Mutating a minibinder against a bacterial GFA family protein

The binder covers a patch of a bacterial GFA family protein made of strands, a short helix and several loops. The patch offers serines, arginines, an exposed phenylalanine and the last few residues of the chain. The binder, an 85-residue helical miniprotein, meets it mainly through its third and fourth helices and a loop.

Target sequence: MLKGSCLCGAVTYEFDGEIDHIVCCHCSICRKYSGTAFATGSRIERSKFRLLTGTESLKEYQSSPGVHRVSCANCTSPLFTRRDATPDTLILRLGSLDTKLSAKPAAHIFVGDKAEWFDICDGMPQYETAP

Starting binder sequence: GLSKKERFELAEEIVKELFAEFNFPPRADKAAMIEKLAEIFDEKPPEEVTEDDILRVMAKGGLGHDMIDHAEELLAEMKDVYENR

Here is the predicted structure of the unmutated complex.
Amino acid sequence: MLKGSCLCGAVTYEFDGEIDHIVCCHCSICRKYSGTAFATGSRIERSKFRLLTGTESLKEYQSSPGVHRVSCANCTSPLFTRRDATPDTLILRLGSLDTKLSAKPAAHIFVGDKAEWFDICDGMPQYETAP
Amino acid sequence: GLSKKERFELAEEIVKELFAEFNFPPRADKAAMIEKLAEIFDEKPPEEVTEDDILRVMAKGGLGHDMIDHAEELLAEMKDVYENR
Repeated sequence: MLKGSCLCGAVTYEFDGEIDHIVCCHCSICRKYSGTAFATGSRIERSKFRLLTGTESLKEYQSSPGVHRVSCANCTSPLFTRRDATPDTLILRLGSLDTKLSAKPAAHIFVGDKAEWFDICDGMPQYETAP
Repeated sequence: GLSKKERFELAEEIVKELFAEFNFPPRADKAAMIEKLAEIFDEKPPEEVTEDDILRVMAKGGLGHDMIDHAEELLAEMKDVYENR
């Protein structure tokens, strides 16, 4: 059982599954939304994800038609993305996890949009867009 | 084959139709997408454009990861515009 939360603690969740596919996305949307050189995420089964508290404290931003980026309305912590095209999944923002993971990132994607001030030094596969 | 001018005009037409079909948000950089698609047409004929190529166009428009699940549909629409011109 994995558990996570936003920065202020108003939103908490659990995920009854495994995080085994982690990507680092360097596209401009992910950089702006996360406020970082890249966002980390894992596509997870929605049916195994449960909000424990703070459902009323969520705010959604539709960054493109059918793509909904979900954050805490109070502290703005990014939590997950949901996509209309794949309604049975979420993309969990791994910076919100409280439980320790043993899994490592599998790849860097959208490296063609990488921030010029950041160097990837971990030796993992890099894709200009996606595998 | 297409001339350089014709390749750019085709890229303009395609990007215009992609905006209409997929309702890209106003923040999307249409000019950057047109330029990138025209560059791709300078490298290969339109029939050889791949899903990866169209995602490069999306990334230049500021739509990168949002469009990852639509690559097949985007490519199909691009090729439809090309084949029906």

All structures and binding effects here are computed estimates that only experiments could confirm. Each mutant is built on the running best, initially the starting binder, and compared with it. Mutations are always in the binder.

Q: The binder's D52, in helix 3, hydrogen-bonds to target T129 and lies near the like charge of target E128. What does D52→Y do?

A: It is predicted to diminish binding. Tyrosine removes the repulsion and hydrogen-bonds to E128, but gives up the bond to T129, which may be worth more.

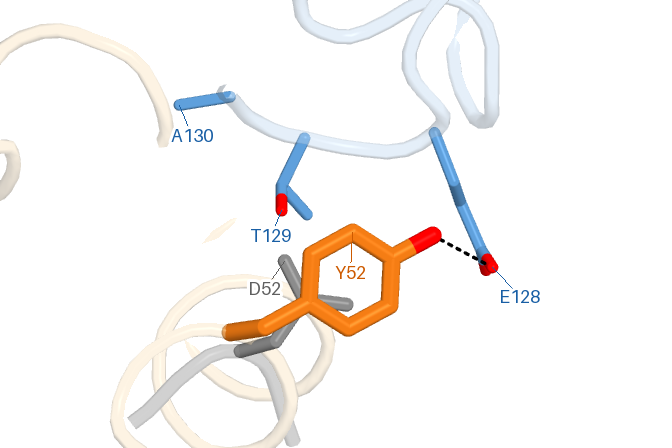
D52→Y beside target E128, T129 and A130, with the old side chain in gray, the new one in orange and target residues in blue. In every panel, a dashed line is a polar contact in that particular model; the text goes by what most predictions agree on, which may be fewer bonds.

Q: The binder's loop residue R27 rests against target I29 and hydrogen-bonds to the backbone of target S63. How does R27→K fare?

A: It comes out behind in the prediction. Lysine keeps the charge but makes no lasting target contact, and binder D66 stops packing against S63. Arginine's longer reach and broad hydrogen-bonding tip probably matter here.

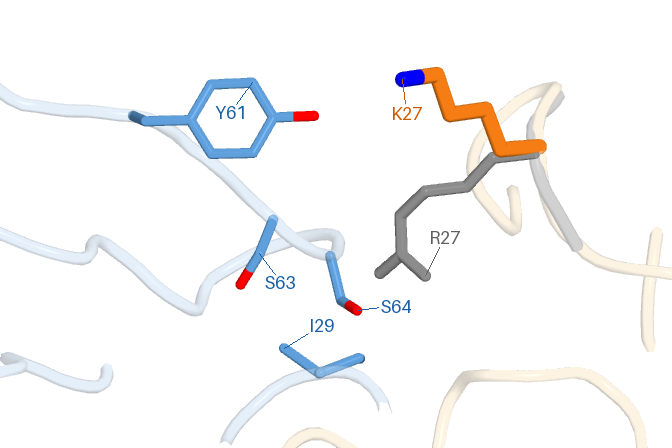
R27→K with target I29, Y61, S63 and S64.

Q: The binder's D66, in helix 4, nestles against target I29 and V67, hydrogen-bonds to target S63, S64 and R83, and forms a salt bridge with target R69. What happens with D66→Q?

A: The mutant is expected to be a far weaker binder. It cannot be placed reliably on the target, so its contacts are unknown. Glutamine is longer and neutral, and the site likely needs a short, charged group.

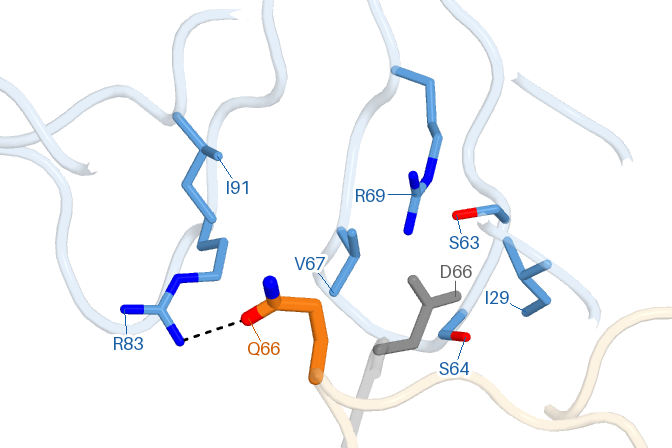
D66→Q among target I29, S63, S64, V67, R69 and R83.

Q: What about D66→P, which replaces the same serine-bonding, salt-bridging aspartate?

A: This scores far below the running best in the prediction. Proline touches target I29 and V67 but makes none of the aspartate's polar bonds. Binder R27 gains a hydrogen bond to target S64, while binder H65 trades several contacts for one with target C27. Nonpolar contact seems a poor substitute for the lost network.

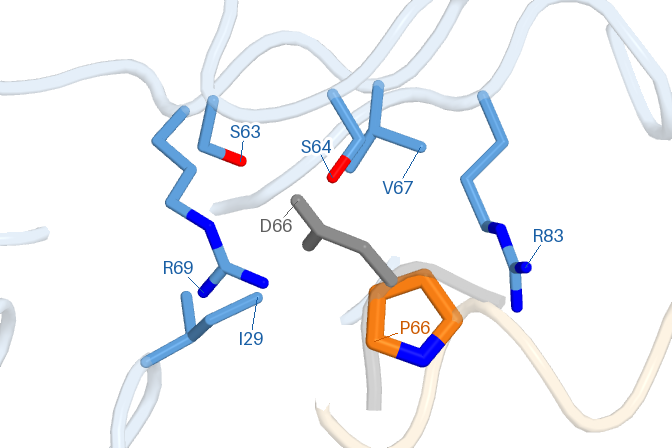
D66→P among target I29, S63, S64, V67, R69 and R83.

Q: The binder's H65, in helix 4, lies against target C25, C30, I109 and F110, with a backbone hydrogen bond to target R83. What is the effect of H65→S?

A: It is predicted to boost binding, and the mutant becomes the running best. Serine keeps the F110 contact and the backbone bond and adds a hydrogen bond to target R69, though binder D66 loses its backbone bond to R83. The histidine ring may be an awkward fit despite touching more of the target.

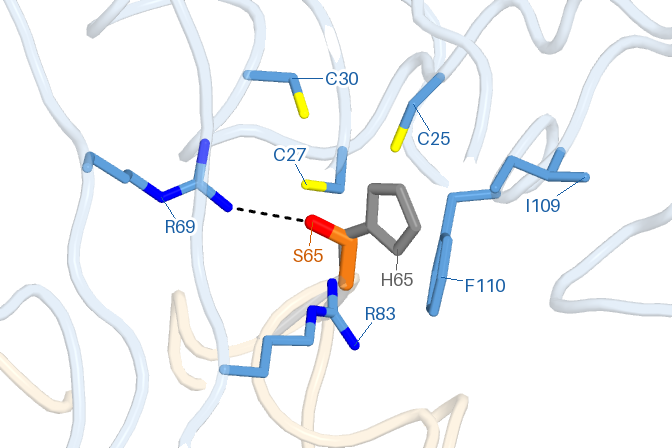
H65→S with target C25, C30, R69, R83, I109 and F110.

Q: The binder's G62, in a loop, only grazes target S28 and I29. How does G62→W compare?

A: A weaker binder is expected. Tryptophan reaches target K32, but binder P25 loses contact with target S64. The large ring may nudge the binder out of position, or the loop may need glycine's flexibility.

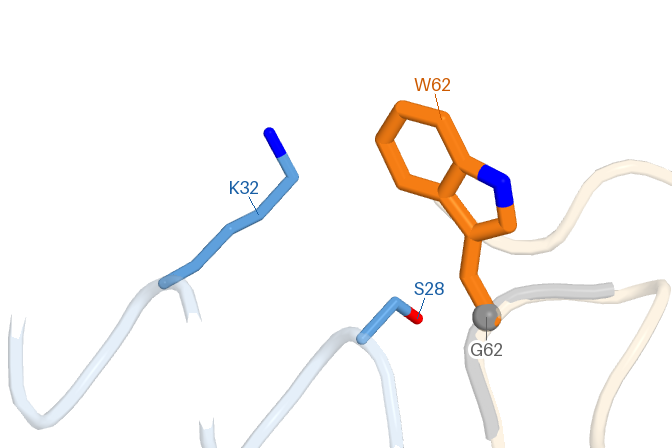
G62→W near target S28 and K32.

Q: The binder's loop residue P25 touches target S64. In helix 3, L55 touches target T129, and R56 lies along T129 and salt-bridges to target E128. What comes of P25→D + L55→F + R56→L?

A: The trio falls far behind in the prediction. No dependable binding arrangement emerges. Losing the salt bridge, loosening the loop and adding bulk could each contribute, and this mutant cannot separate them.

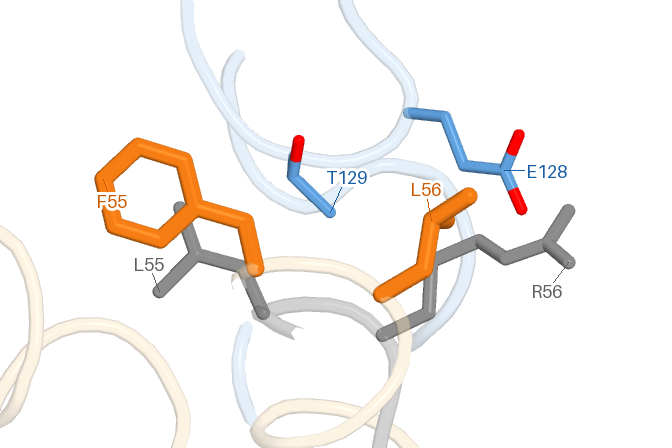
R56→L and L55→F beside target E128 and T129.

Q: With S65 now in the binder, R27 still meets target I29 and the backbone of target S63. What does R27→K do in this setting?

A: Once again it is predicted to diminish binding. Lysine just brushes I29 and S63, without the hydrogen bond. The repeat suggests that positive charge alone is not enough.

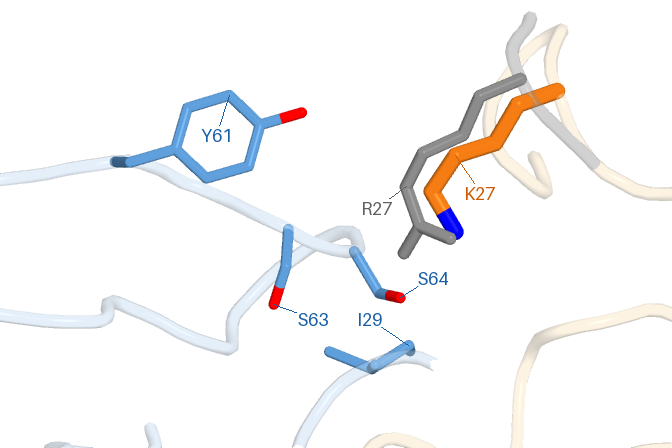
R27→K with target I29, Y61, S63 and S64.

Q: The binder's D66 still bonds to target S63, S64 and R69. How does D66→S perform?

A: It scores far below the running best, and the prediction finds no trustworthy placement. Serine is small and polar but uncharged. Together with glutamine and proline, it points to a need for the carboxylate, which can accept hydrogen bonds while pairing with arginine.

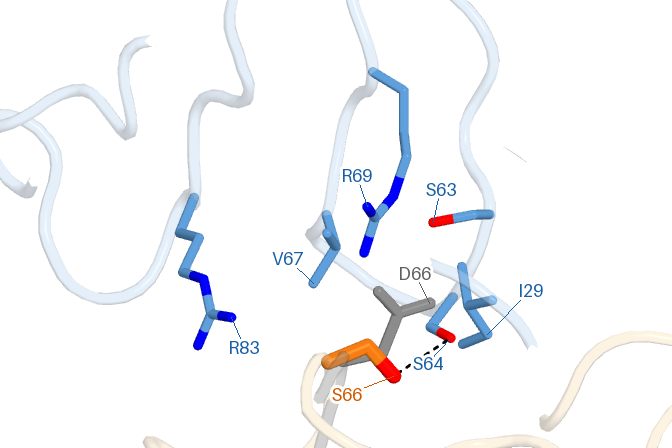
D66→S among target I29, S63, S64, V67, R69 and R83.

Q: The binder's S65 hydrogen-bonds to target R69 and R83 and touches target F110. What follows from S65→I?

A: Predicted binding is about unchanged, so serine stays. Isoleucine loses the R69 bond, keeps the R83 and F110 contacts, and meets target C25 and C27. Binder D66 regains its backbone bond to R83 but packs less against target S63. Nonpolar contact apparently can stand in for serine's hydrogen bond.

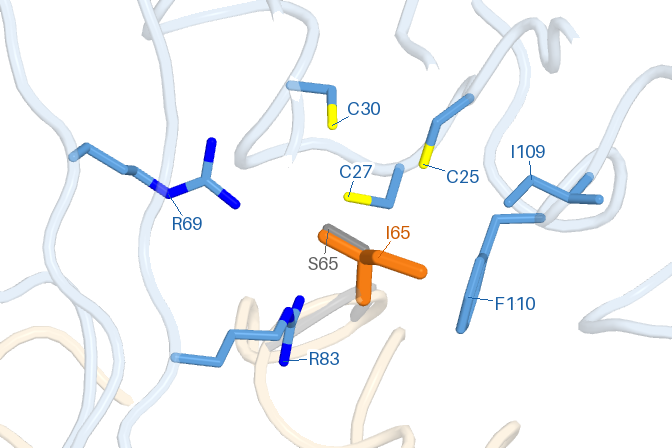
S65→I with target C25, C27, C30, R69, R83 and F110.

Q: The binder's A59, in helix 3, touches only target F110. What does A59→M bring?

A: The mutant comes out ahead in the prediction and is the new running best. Methionine keeps F110 and extends to target G112, D113 and T129. Its long, flexible side chain probably fills space that alanine leaves empty.

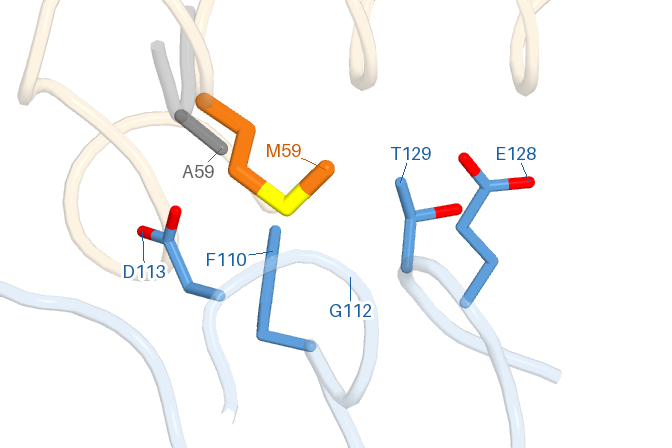
A59→M with target F110, G112, D113, E128 and T129.

Q: The binder's E9, in helix 1, has no stable target contact, D52 hydrogen-bonds to target T129, and H70, in helix 4, skims target A85. How does E9→A + D52→N + H70→M turn out?

A: It is expected to be a stronger binder, and all three mutations carry forward. N52 keeps the T129 bond and adds one to the backbone of target A130, while A9 and M70 gain no contacts. Asparagine's amide can donate hydrogen bonds and avoids repelling target E128, a plausible explanation, though no mutation here is tested alone.

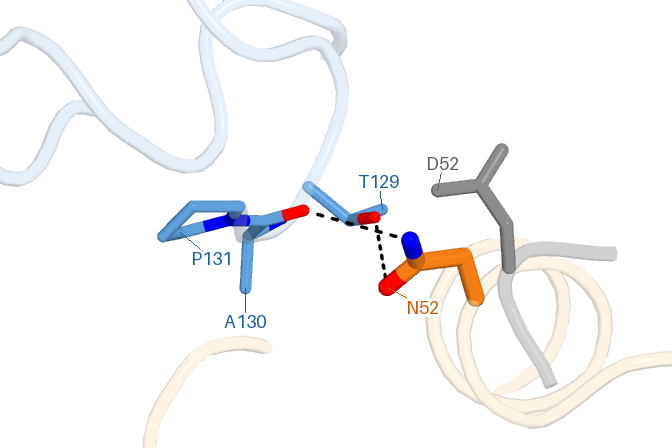
D52→N beside target T129, A130 and P131.

Q: The binder's L55 sits against target T129. What happens with L55→F by itself?

A: Binding is predicted to diminish. Phenylalanine adds contacts with target F110 and A130, but binder N52 and I68 lose their holds on A130, and binder D69 loses its salt bridge to target R83. The ring seems to gain contact at its neighbours' expense.

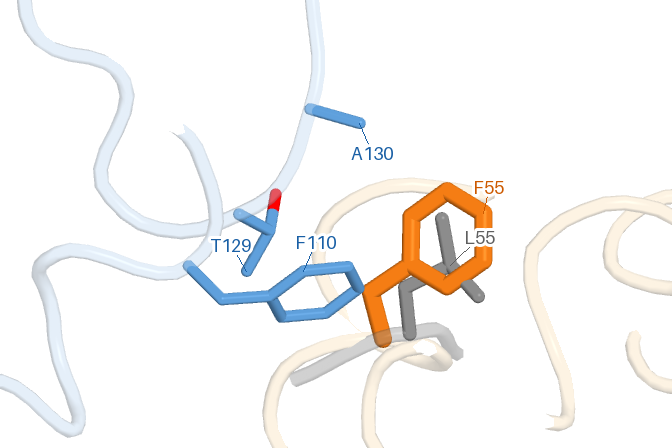
L55→F with target F110, T129 and A130.

Q: The binder's I68, in helix 4, leans on target A130. What is the result of I68→E?

A: The prediction puts it about level with the running best, which keeps isoleucine. Glutamate exchanges A130 for contact with target F110 and a salt bridge to target R83. The cost of taking a charge out of water may cancel the gain.

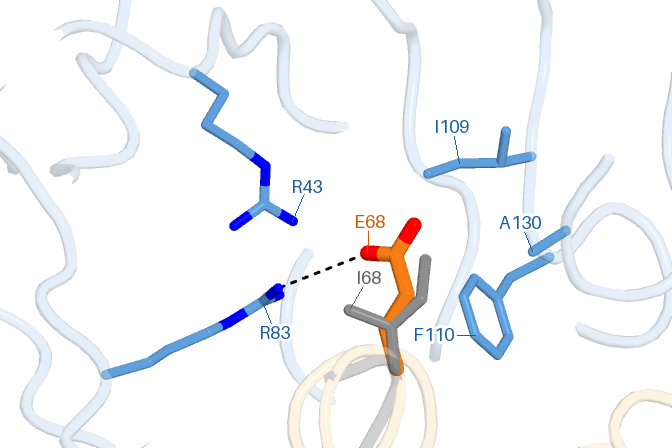
I68→E with target R43, R83, I109, F110 and A130.

Q: The binder's loop residue N23 lies at the edge of target P65, L55 touches target T129, and binder S65 meets target R69, R83 and F110. How does N23→G + L55→Y + S65→H do?

A: It scores below the running best in the prediction. G23 remains marginal, Y55 adds target F110 and A130, and H65 recovers its earlier contacts without the R69 bond. Binder N52 and I68 again lose A130. The outcome fits the earlier results for rings at 55 and 65, but cannot be assigned to one mutation.

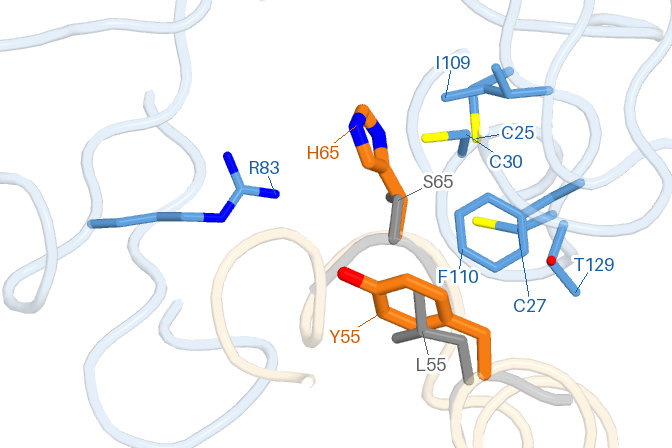
S65→H and L55→Y with target C25, C30, R83, I109, F110 and T129.

Q: What does L55→V, a smaller replacement for the leucine against target T129, do?

A: This mutant is also expected to bind more weakly. Valine keeps T129, and both it and binder I68 touch target F110, yet binder N52 and I68 lose A130. Since smaller and larger residues cause the same losses, leucine's particular shape probably keeps the target's tail well positioned.

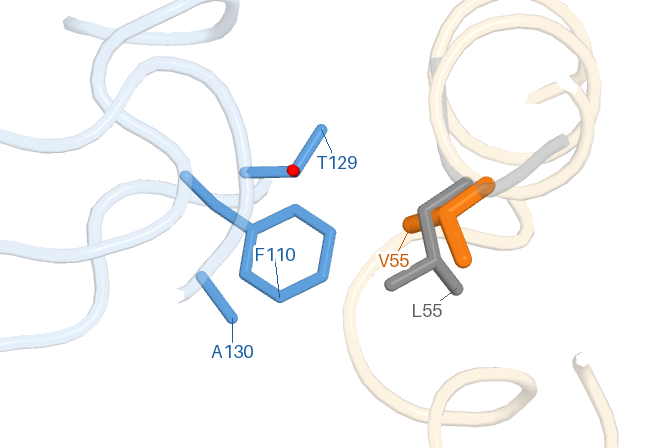
L55→V with target F110, T129 and A130.

Q: The binder's M59 spans target F110, G112, D113 and T129. In helix 4, L63 lightly touches target I29 and S64, and M67 grazes S64. What is the outcome of M59→F + L63→P + M67→F?

A: Predicted binding diminishes sharply. The mutated positions keep the same partners, and other binder residues gain contact with target P65 and F110. However, binder S65 loses its bond to target R69, D66 its contact with target I29, and D69 its salt bridge to target R83. Proline may distort helix 4, although either phenylalanine could also contribute.

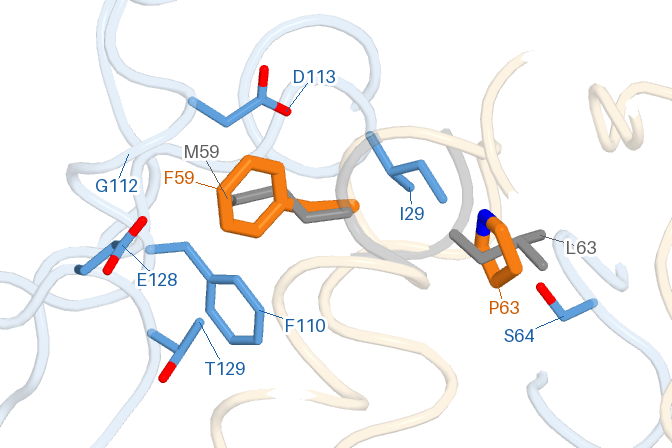
M59→F and L63→P with target I29, S64, F110, G112, D113 and T129.

Q: The binder's A20, in helix 1, makes no regular target contact, M59 reaches from target F110 to T129, and M70 skims target A85. How does A20→E + M59→A + M70→H compare?

A: It comes out behind in the prediction. E20 and H70 add no contacts, and A59 retains only F110. Binder D66 gains packing against target S63, but binder D69 loses its hydrogen bond and contact with target T86. The loss fits methionine's earlier benefit at 59, though the other mutations may play a part.

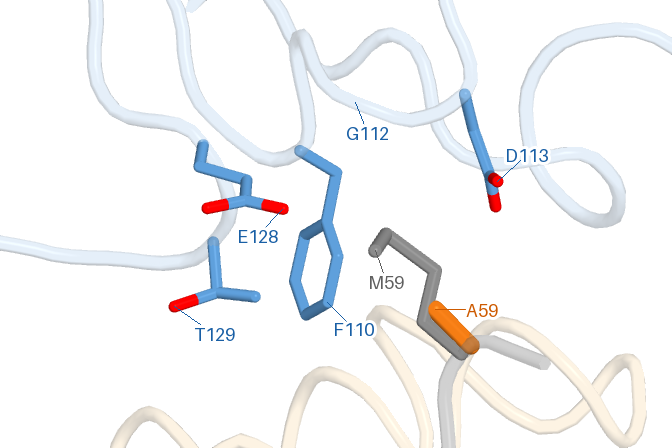
M59→A with target F110, G112, D113, E128 and T129.

The best design overall carries E9→A + D52→N + A59→M + H65→S + H70→M. It is predicted to be a far stronger binder than the start, and its interface is modelled with confidence.

Final binder sequence: GLSKKERFALAEEIVKELFAEFNFPPRADKAAMIEKLAEIFDEKPPEEVTENDILRVMMKGGLGSDMIDMAEELLAEMKDVYENR

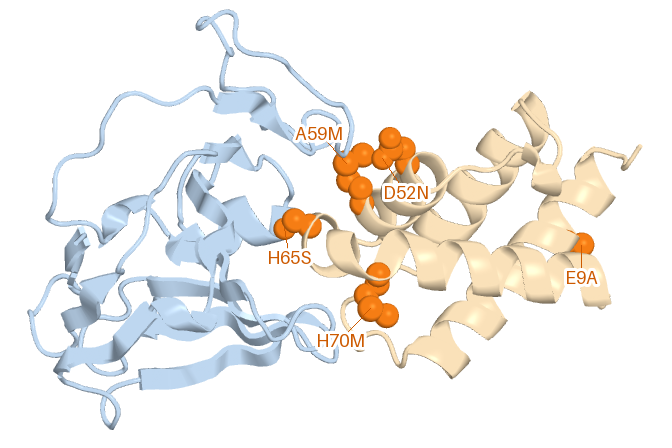
The final complex, with the target in pale blue, the binder in pale orange and side chains that differ from the start as orange spheres.

The predictions favor a binder anchored by aspartate at 66, bonded to target S63, S64 and R69, with arginine at 27 reaching target I29 and the S63 backbone. Serine or isoleucine suits binder position 65, and 68 accepts isoleucine or glutamate. Binder D69, never mutated, pairs with target R43 and R83.

Along the target's F110 and tail, the predictions favor flexible methionine at 59 and leucine at 55. The best design also has asparagine at 52, bonding to target T129 and A130, and arginine at 56, pairing with target E128, though neither is tested alone.

The predictions argue against replacing the binder's D66 or L55, and against lysine at 27, tyrosine at 52, tryptophan at 62 and histidine at 65. Proline at 63 is suspect too. Above all, they disfavor added contacts that cost the binder its existing hydrogen bonds and salt bridges.